# Mutating a minibinder against a BON domain-containing protein

The starting design is an 87-residue minibinder that lays its third and fourth helices against a mostly helical surface of a BON domain-containing protein from the Parcubacteria group. Every structure and binding effect described here is computed, not measured.

Target sequence: MPQESQLADKIIRDQELIIGPVAWEQAQKVTGLRINIQSHEVDIEGDARDVLERLVAQYEKLFGKASREVCRDAVRPLLSQVPESDVPAVLR

Starting design: RVLNDEEFKRETVKLAKKHSGITEDQVARAVLVILASPRLAKALKMALVDVIENPNNLLKIGFFLKVLEYYVERAERIEASGQKLKQ

Folding the sequences together gives this model.
């Protein structure tokens, strides 16, 4: 799995631990995020920074600052493996 | 604002009574599941504060209650498996 797709995967799975299966339902609404529902395989199509920013915004719209903190915590162990250009400011 | 456990339970019951058919007993059981995990408790207490601070945002309210229903269902599955909810 590409490094930027790993960020999206980790965000969705960590959100799922808190909000349950709706984490995947909300992720499916993000343009440029391709999800296989059965395998939960995740791919980013297009600009990774923009797609990741919109994924965070999708969760934050419904769950507020708690979602932002979950997303930031989720990616923190992976940030050293990903180019800074792929990481939107909200995840730093 | 940081909610303690009793405030979290009380405010969740208020929200559920006002906007849903989730019973107080169902909320109490779901809250036990949530509070058993410090990570879940922190996240859902913050989410509830956001809901309380935005009382006219029906999307946030609806989403929080959908998550609460998930924990109601988890609590029911735990009890059906013969385990007791943490007191």
């Amino acid at each position: 799995m590409p490094q930027e797709s790993q960020l999206a995967d980790k965000i969705i799975r960590d959100q799922e631990l808190i909000i349950g299966p709706v984490a995947w339902e909300q992720a499916q609404k993000v343009t440029g995020l391709r999800i296989n529902i059965q395998s939960h395989e995740v791919d980013i199509e297009g600009d990774a920074r923009d797609v990741l920013e919109r994924l965070v915004a999708q969760y934050e719209k419904l769950f507020g600052k708690a979602s932002r903190e979950v997303c930031r915590d989720a990616v923190r162990p992976l940030l050293s493996q990903v180019p800074e250009s792929d990481v939107p400011a909200v995840l730093r | 604002r940081v909610l303690n456990d009793e405030e979290f339970k009380r405010e969740t019951v208020k929200l559920a009574k006002k906007h849903s058919g989730i019973t107080e007993d169902q909320v109490a059981r779901a809250v036990l599941v949530i509070l058993a995990s410090p990570r879940l408790a922190k996240a859902l207490k913050m989410a509830l504060v956001d809901v309380i601070e935005n009382p006219n945002n029906l999307l946030k309210i609806g989403f929080f209650l959908k998550v609460l229903e998930y924990y109601v269902e988890r609590a029911e599955r735990i009890e059906a498996s013969g385990q007791k909810l943490k007191q």

On binder helix 3, L40, A43 and L44 gather around target I18, A47 rests on target F63, and R39 forms a salt bridge with target D14. On helix 4, K60, F63 and V67 cover a hydrophobic patch that includes target I19, V22 and L62. Binder K66 pairs with target E25, while binder Y70 and Y71 lie along target L17 to P21. Both chains have a phenylalanine numbered 63.

## L59I and E69Q

Binder L59 grazes target L62, and binder E69 has no lasting contact. If the binder is edited by L59I and E69Q, it is predicted to bind more strongly. Neither new residue holds a contact, but binder D50 and V51 now reach target F63, and binder K60 hydrogen-bonds to the backbone of target L62. The effect may be indirect and cannot be assigned to either mutation alone. This design becomes the baseline, the best so far, against which the next is compared.

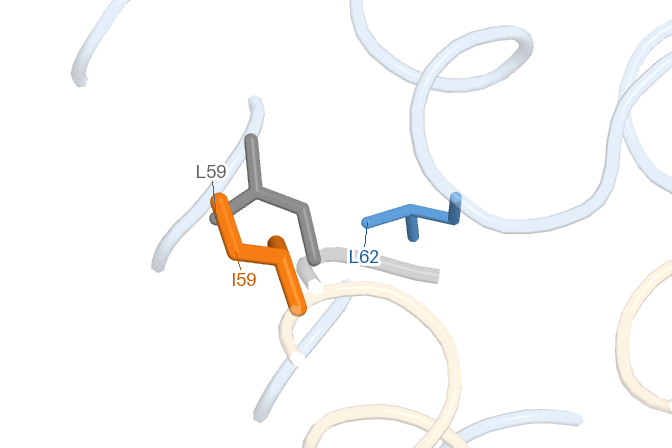
L59I beside target L62, with the old side chain gray, the new one orange and the target's residues blue. These views use one predicted model apiece and draw its polar contacts as dashes; a bond that most other predictions lack is treated as absent in the text.

## L44Q and Y71I

Binder L44 and Y71 both rest on target I18, and Y71 hydrogen-bonds to the backbone of target L17 and I18. On this prediction, L44Q with Y71I would make binding far weaker. No reliable pose emerges. Glutamine makes a hydrophobic contact polar and isoleucine lacks the tyrosine hydroxyl, so either could be responsible.

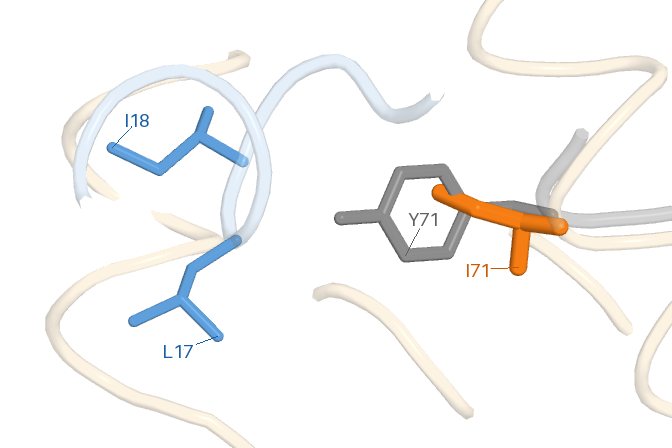
Y71I near target L17 and I18, with the variant laid onto the earlier design's pose.

## Y70F

Binder Y70 lies over target G20 and P21. Against the target, the Y70F variant is predicted to perform far worse than the baseline. Phenylalanine touches the same residues, so the contacts do not explain why losing the hydroxyl costs so much.

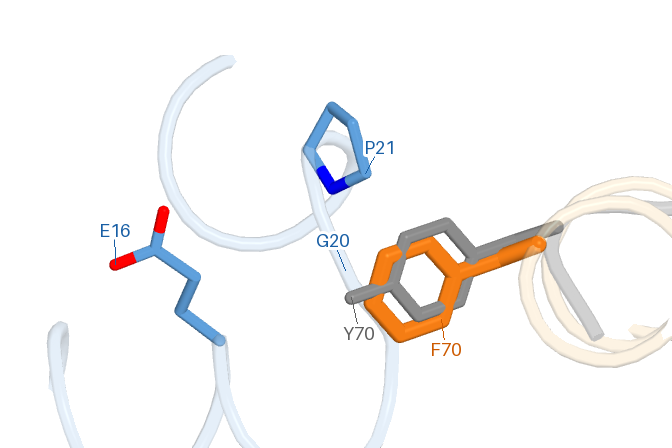
Y70F with target E16, G20 and P21.

## K60E

Binder K60 hydrogen-bonds to the backbone of target L62. With K60E, the binder is expected to bind less strongly. The glutamate rests against target F63 instead, and binder D50 loses its contact there. Backbone carbonyls probably suit lysine's positive charge better than a carboxylate, which cannot donate a hydrogen bond.

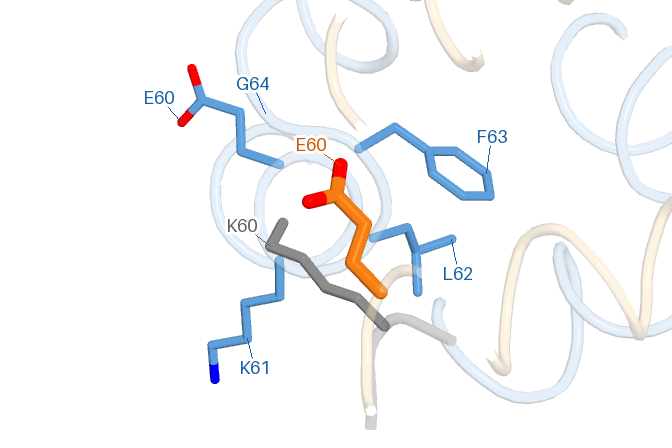
K60E beside target residues E60 to G64.

## K60L and F64M

Binder K60 bonds to the backbone of target L62, while binder F64 touches target F63. On this prediction, K60L with F64M would make binding much weaker. The binder's placement becomes uncertain. Losing a charged donor, an aromatic ring or both could account for this.

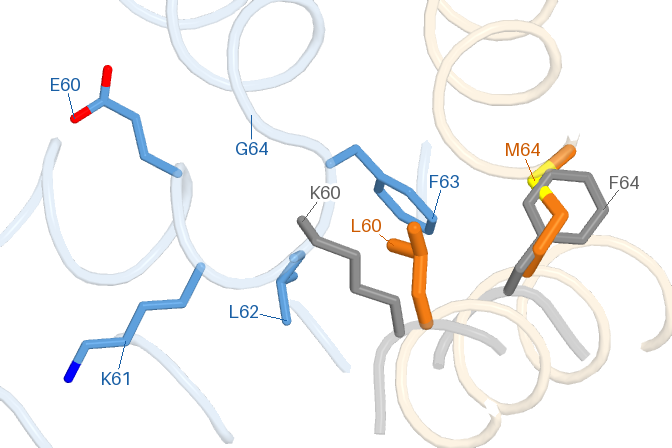
K60L and F64M beside target residues E60 to G64.

## R39W

Binder R39, on helix 3, pairs with target D14. The R39W variant performs far worse than the baseline in the prediction. Tryptophan settles on target L17 and I18, while binder Y71 stops packing against I18. The added hydrophobic contact apparently cannot replace the salt bridge, and may crowd the tyrosine.

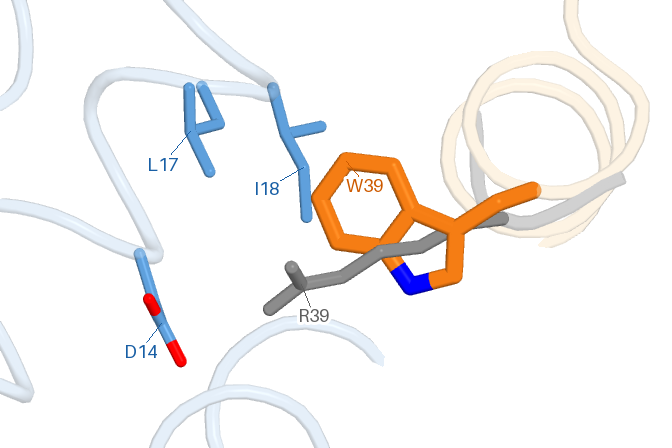
R39W with target D14, L17 and I18.

## K60L and F63L

Binder K60 bonds to the backbone of target L62, and binder F63 spans target V22, Q26, L62 and F63. If the binder carries K60L and F63L, it is predicted to bind far less strongly. No dependable pose results. Both designs containing K60L fare badly, which casts suspicion on it, although neither isolates it.

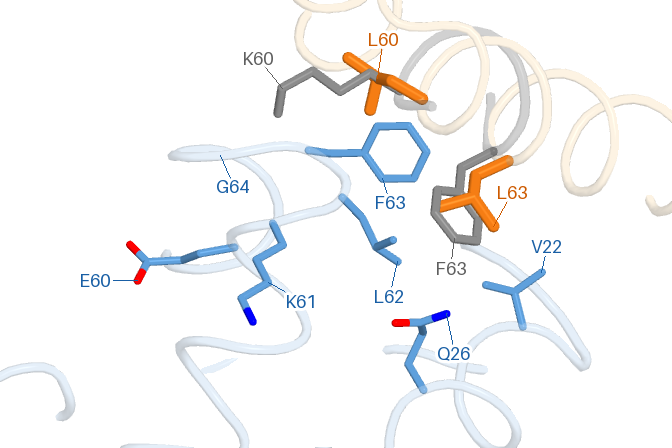
F63L and K60L with target V22, Q26 and E60 to G64.

## F64I

Binder F64, on helix 4, meets target F63. On this prediction, F64I would weaken binding greatly. The model finds no convincing arrangement of the chains. A shorter, branched side chain may fail to replace the ring's packing, either against the target or within the binder.

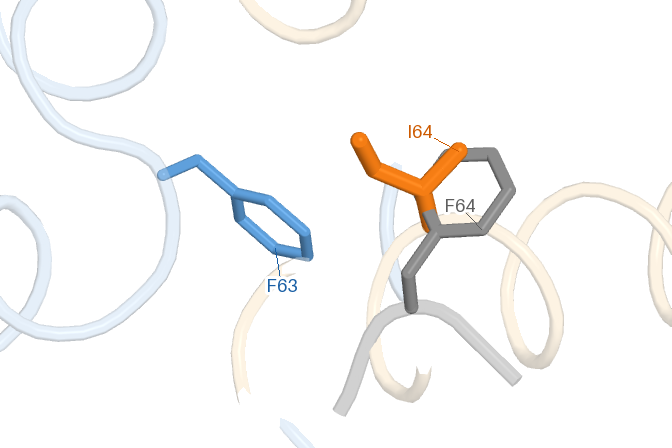
F64I beside target F63.

## L44K

Binder L44 sits against target I18. The L44K variant is computed to perform far worse than the baseline. Its pose is too uncertain to read contacts from. Burying a charge is costly, and a need for hydrophobic packing here would also fit the design containing L44Q.

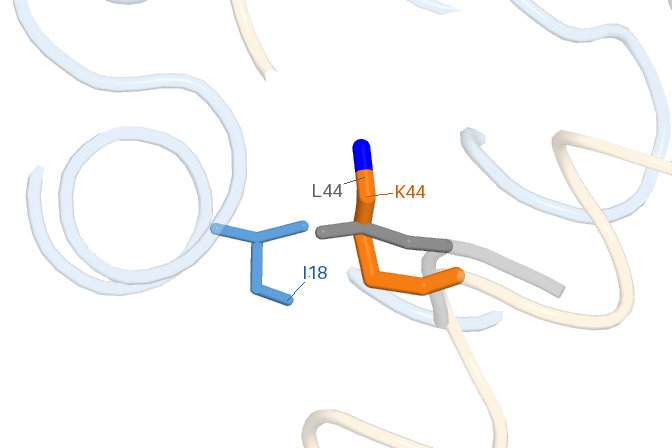
L44K beside target I18.

## R39N and F63M

Binder R39 pairs with target D14, and binder F63 contacts target V22, Q26, L62 and F63. Edited by R39N and F63M, the binder is expected to bind much less strongly. Asparagine holds no contact, and methionine keeps only target V22 and L62. The missing salt bridge is a plausible cause, as with R39W, but the two mutations cannot be separated.

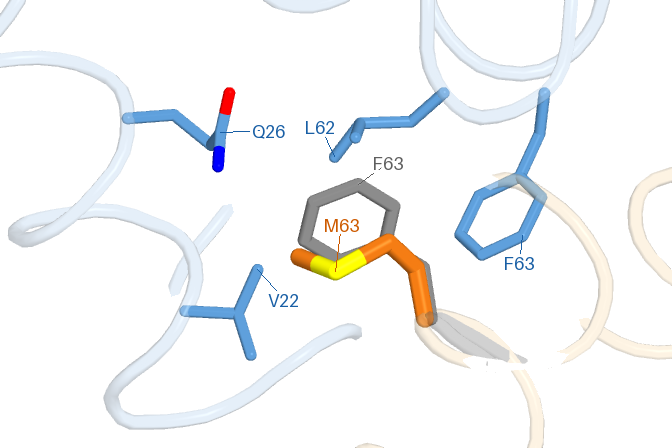
F63M with target V22, Q26, L62 and F63.

## D50W

Binder D50, on helix 3, touches target F63. On this prediction, D50W would make binding far weaker. Tryptophan keeps that contact, but binder K60 loses its backbone hydrogen bond and binder F63 leaves target V22. The bulky ring may disturb how helix 4 sits.

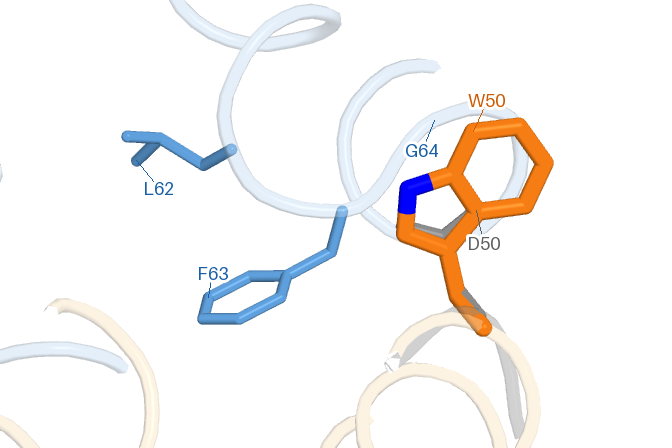
D50W with target L62, F63 and G64.

## L40K

Binder L40, on helix 3, leans on target I18. Against the target, the L40K variant is predicted to perform better than the baseline. Lysine only brushes target L17 and I18. Binder D50 and V51 leave target F63, and binder K60 loses its bond to target L62, so the contacts do not explain the gain. Position 40 may be exposed enough to suit a charge. L40K joins the baseline.

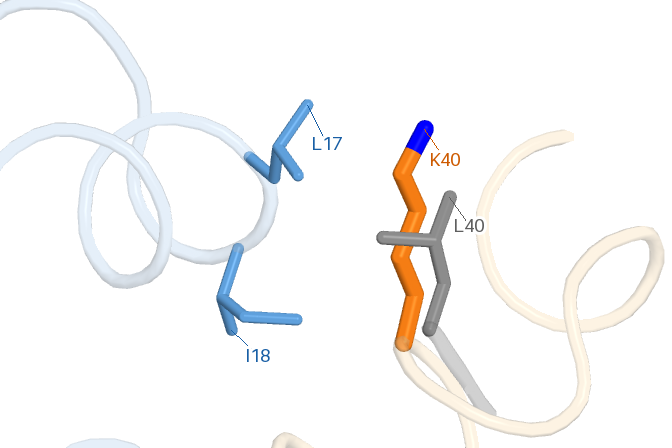
L40K with target L17 and I18.

## F63A

Binder F63, on helix 4, spreads across target V22, Q26, L62 and F63. If the binder is edited by F63A, it is predicted to bind more strongly. Alanine touches only target L62 and F63. A small side chain may let the helix seat more comfortably, even with fewer contacts. F63A is carried forward.

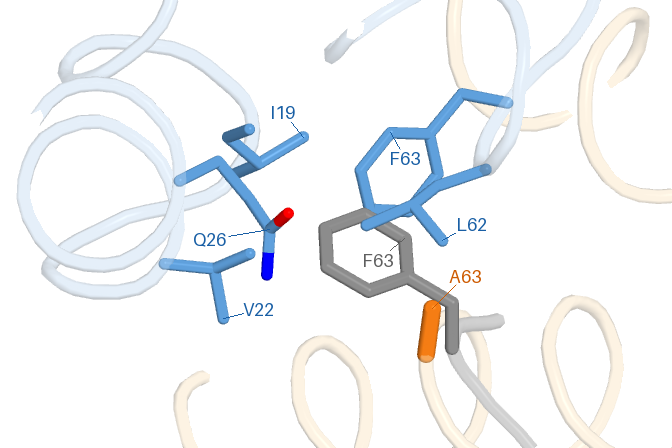
F63A with target I19, V22, Q26, L62 and F63.

## K66N

Binder K66 lies along target V22 and forms a salt bridge with target E25. On this prediction, K66N would make binding weaker. Asparagine scarcely reaches V22 and loses the bridge, suggesting that both lysine's length and its charge are useful.

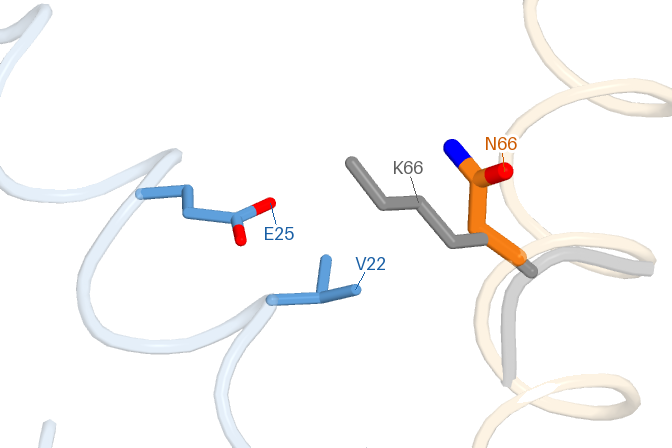
K66N with target V22 and E25.

## A63G

Binder A63 contacts target L62 and F63. The A63G variant performs about on par with the baseline in the prediction. Glycine only skims those residues, while binder I59 moves against target L62, perhaps compensating. Smallness seems to matter more than the methyl group. The baseline keeps alanine.

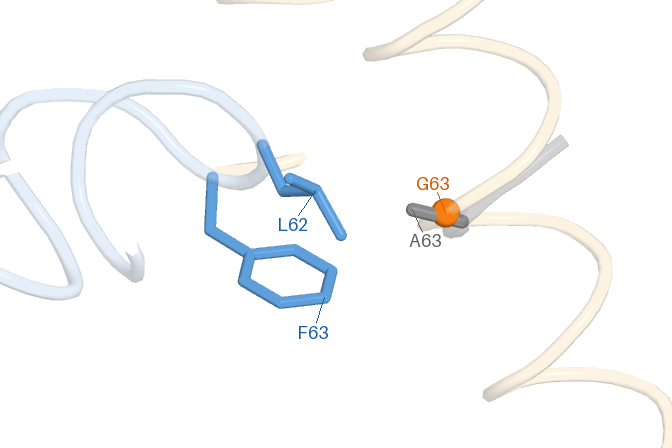
A63G with target L62 and F63.

## I59V

Binder I59 makes glancing contact with target L62. With I59V, the binder is expected to bind about as strongly. Valine touches L62 just as lightly, so the missing carbon probably contributes little. Isoleucine stays.

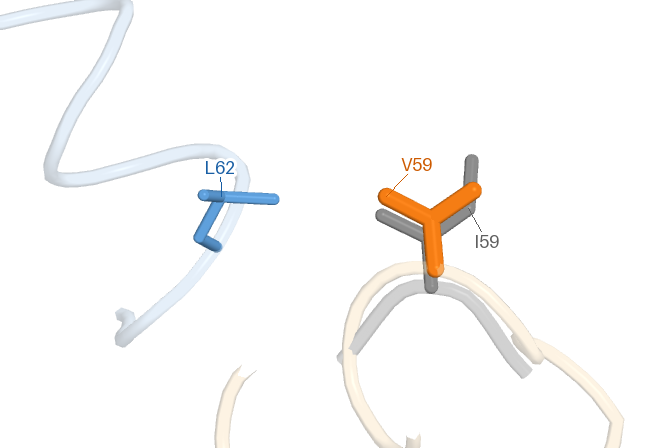
I59V beside target L62.

## Y71V

Binder Y71 rests on target I18 and hydrogen-bonds to its backbone. On this prediction, Y71V would make binding weaker. Valine maintains no target contact, presumably because it has neither the ring's reach nor a hydroxyl.

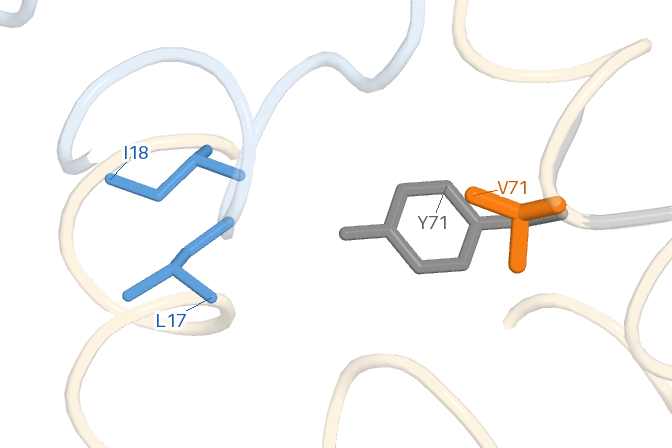
Y71V with target L17 and I18.

## V67F

Binder V67 fits against target I19 and F63. The V67F variant is predicted to perform far worse than the baseline. The ring adds target V22 and L62, and binder Y70 gains target I19. However, binder K60 stops packing against target L62, and binder A63 leaves target F63. The extra bulk probably props that part of helix 4 away from the target.

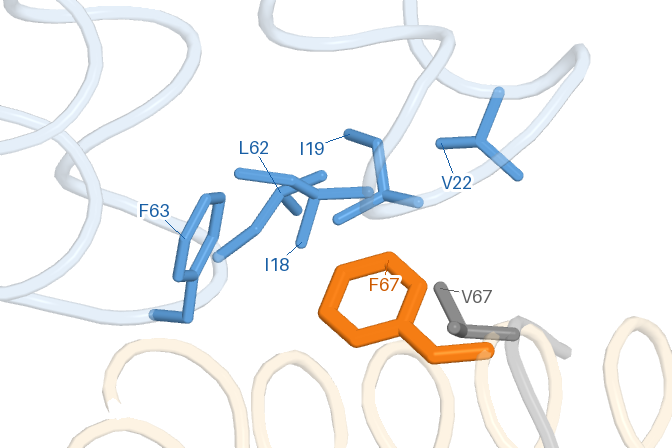
V67F with target I18, I19, V22, L62 and F63.

## L40K, L59I, F63A and E69Q together

The best design carries these four mutations. It is predicted to bind far better than the start, with a confidently modelled interface.

Final design: RVLNDEEFKRETVKLAKKHSGITEDQVARAVLVILASPRKAKALKMALVDVIENPNNLIKIGAFLKVLQYYVERAERIEASGQKLKQ

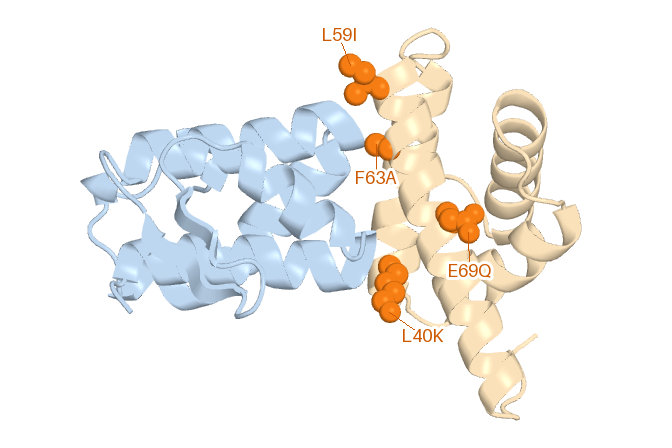
The final complex, with the target pale blue, the binder pale orange and side chains that differ from the start as orange spheres.

## What this target wants from a binder

The predictions favor modestly sized hydrophobic side chains at the center: binder A43 and L44 against target I18, A47 against target F63, and V67 against target I19 and F63. Binder position 63 does best with alanine or glycine. Phenylalanine is preferred at 64, although it is not among the final design's contacts.

Around that center, they favor long, positive side chains: binder R39 for target D14, K66 for target E25, and K60 for the backbone near target K61 and L62. Lysine also suits binder position 40, which rests on target I18 in the final model. Tyrosines are favored at 70, over target G20 and P21, and at 71, bonded to the backbone of target I18.

The predictions disfavor large rings at binder positions 39, 50 and 67, lysine at 44, glutamate at 60, a short neutral residue at 66, and the loss of either tyrosine. Added contact appears to be of little use here when it displaces neighboring side chains.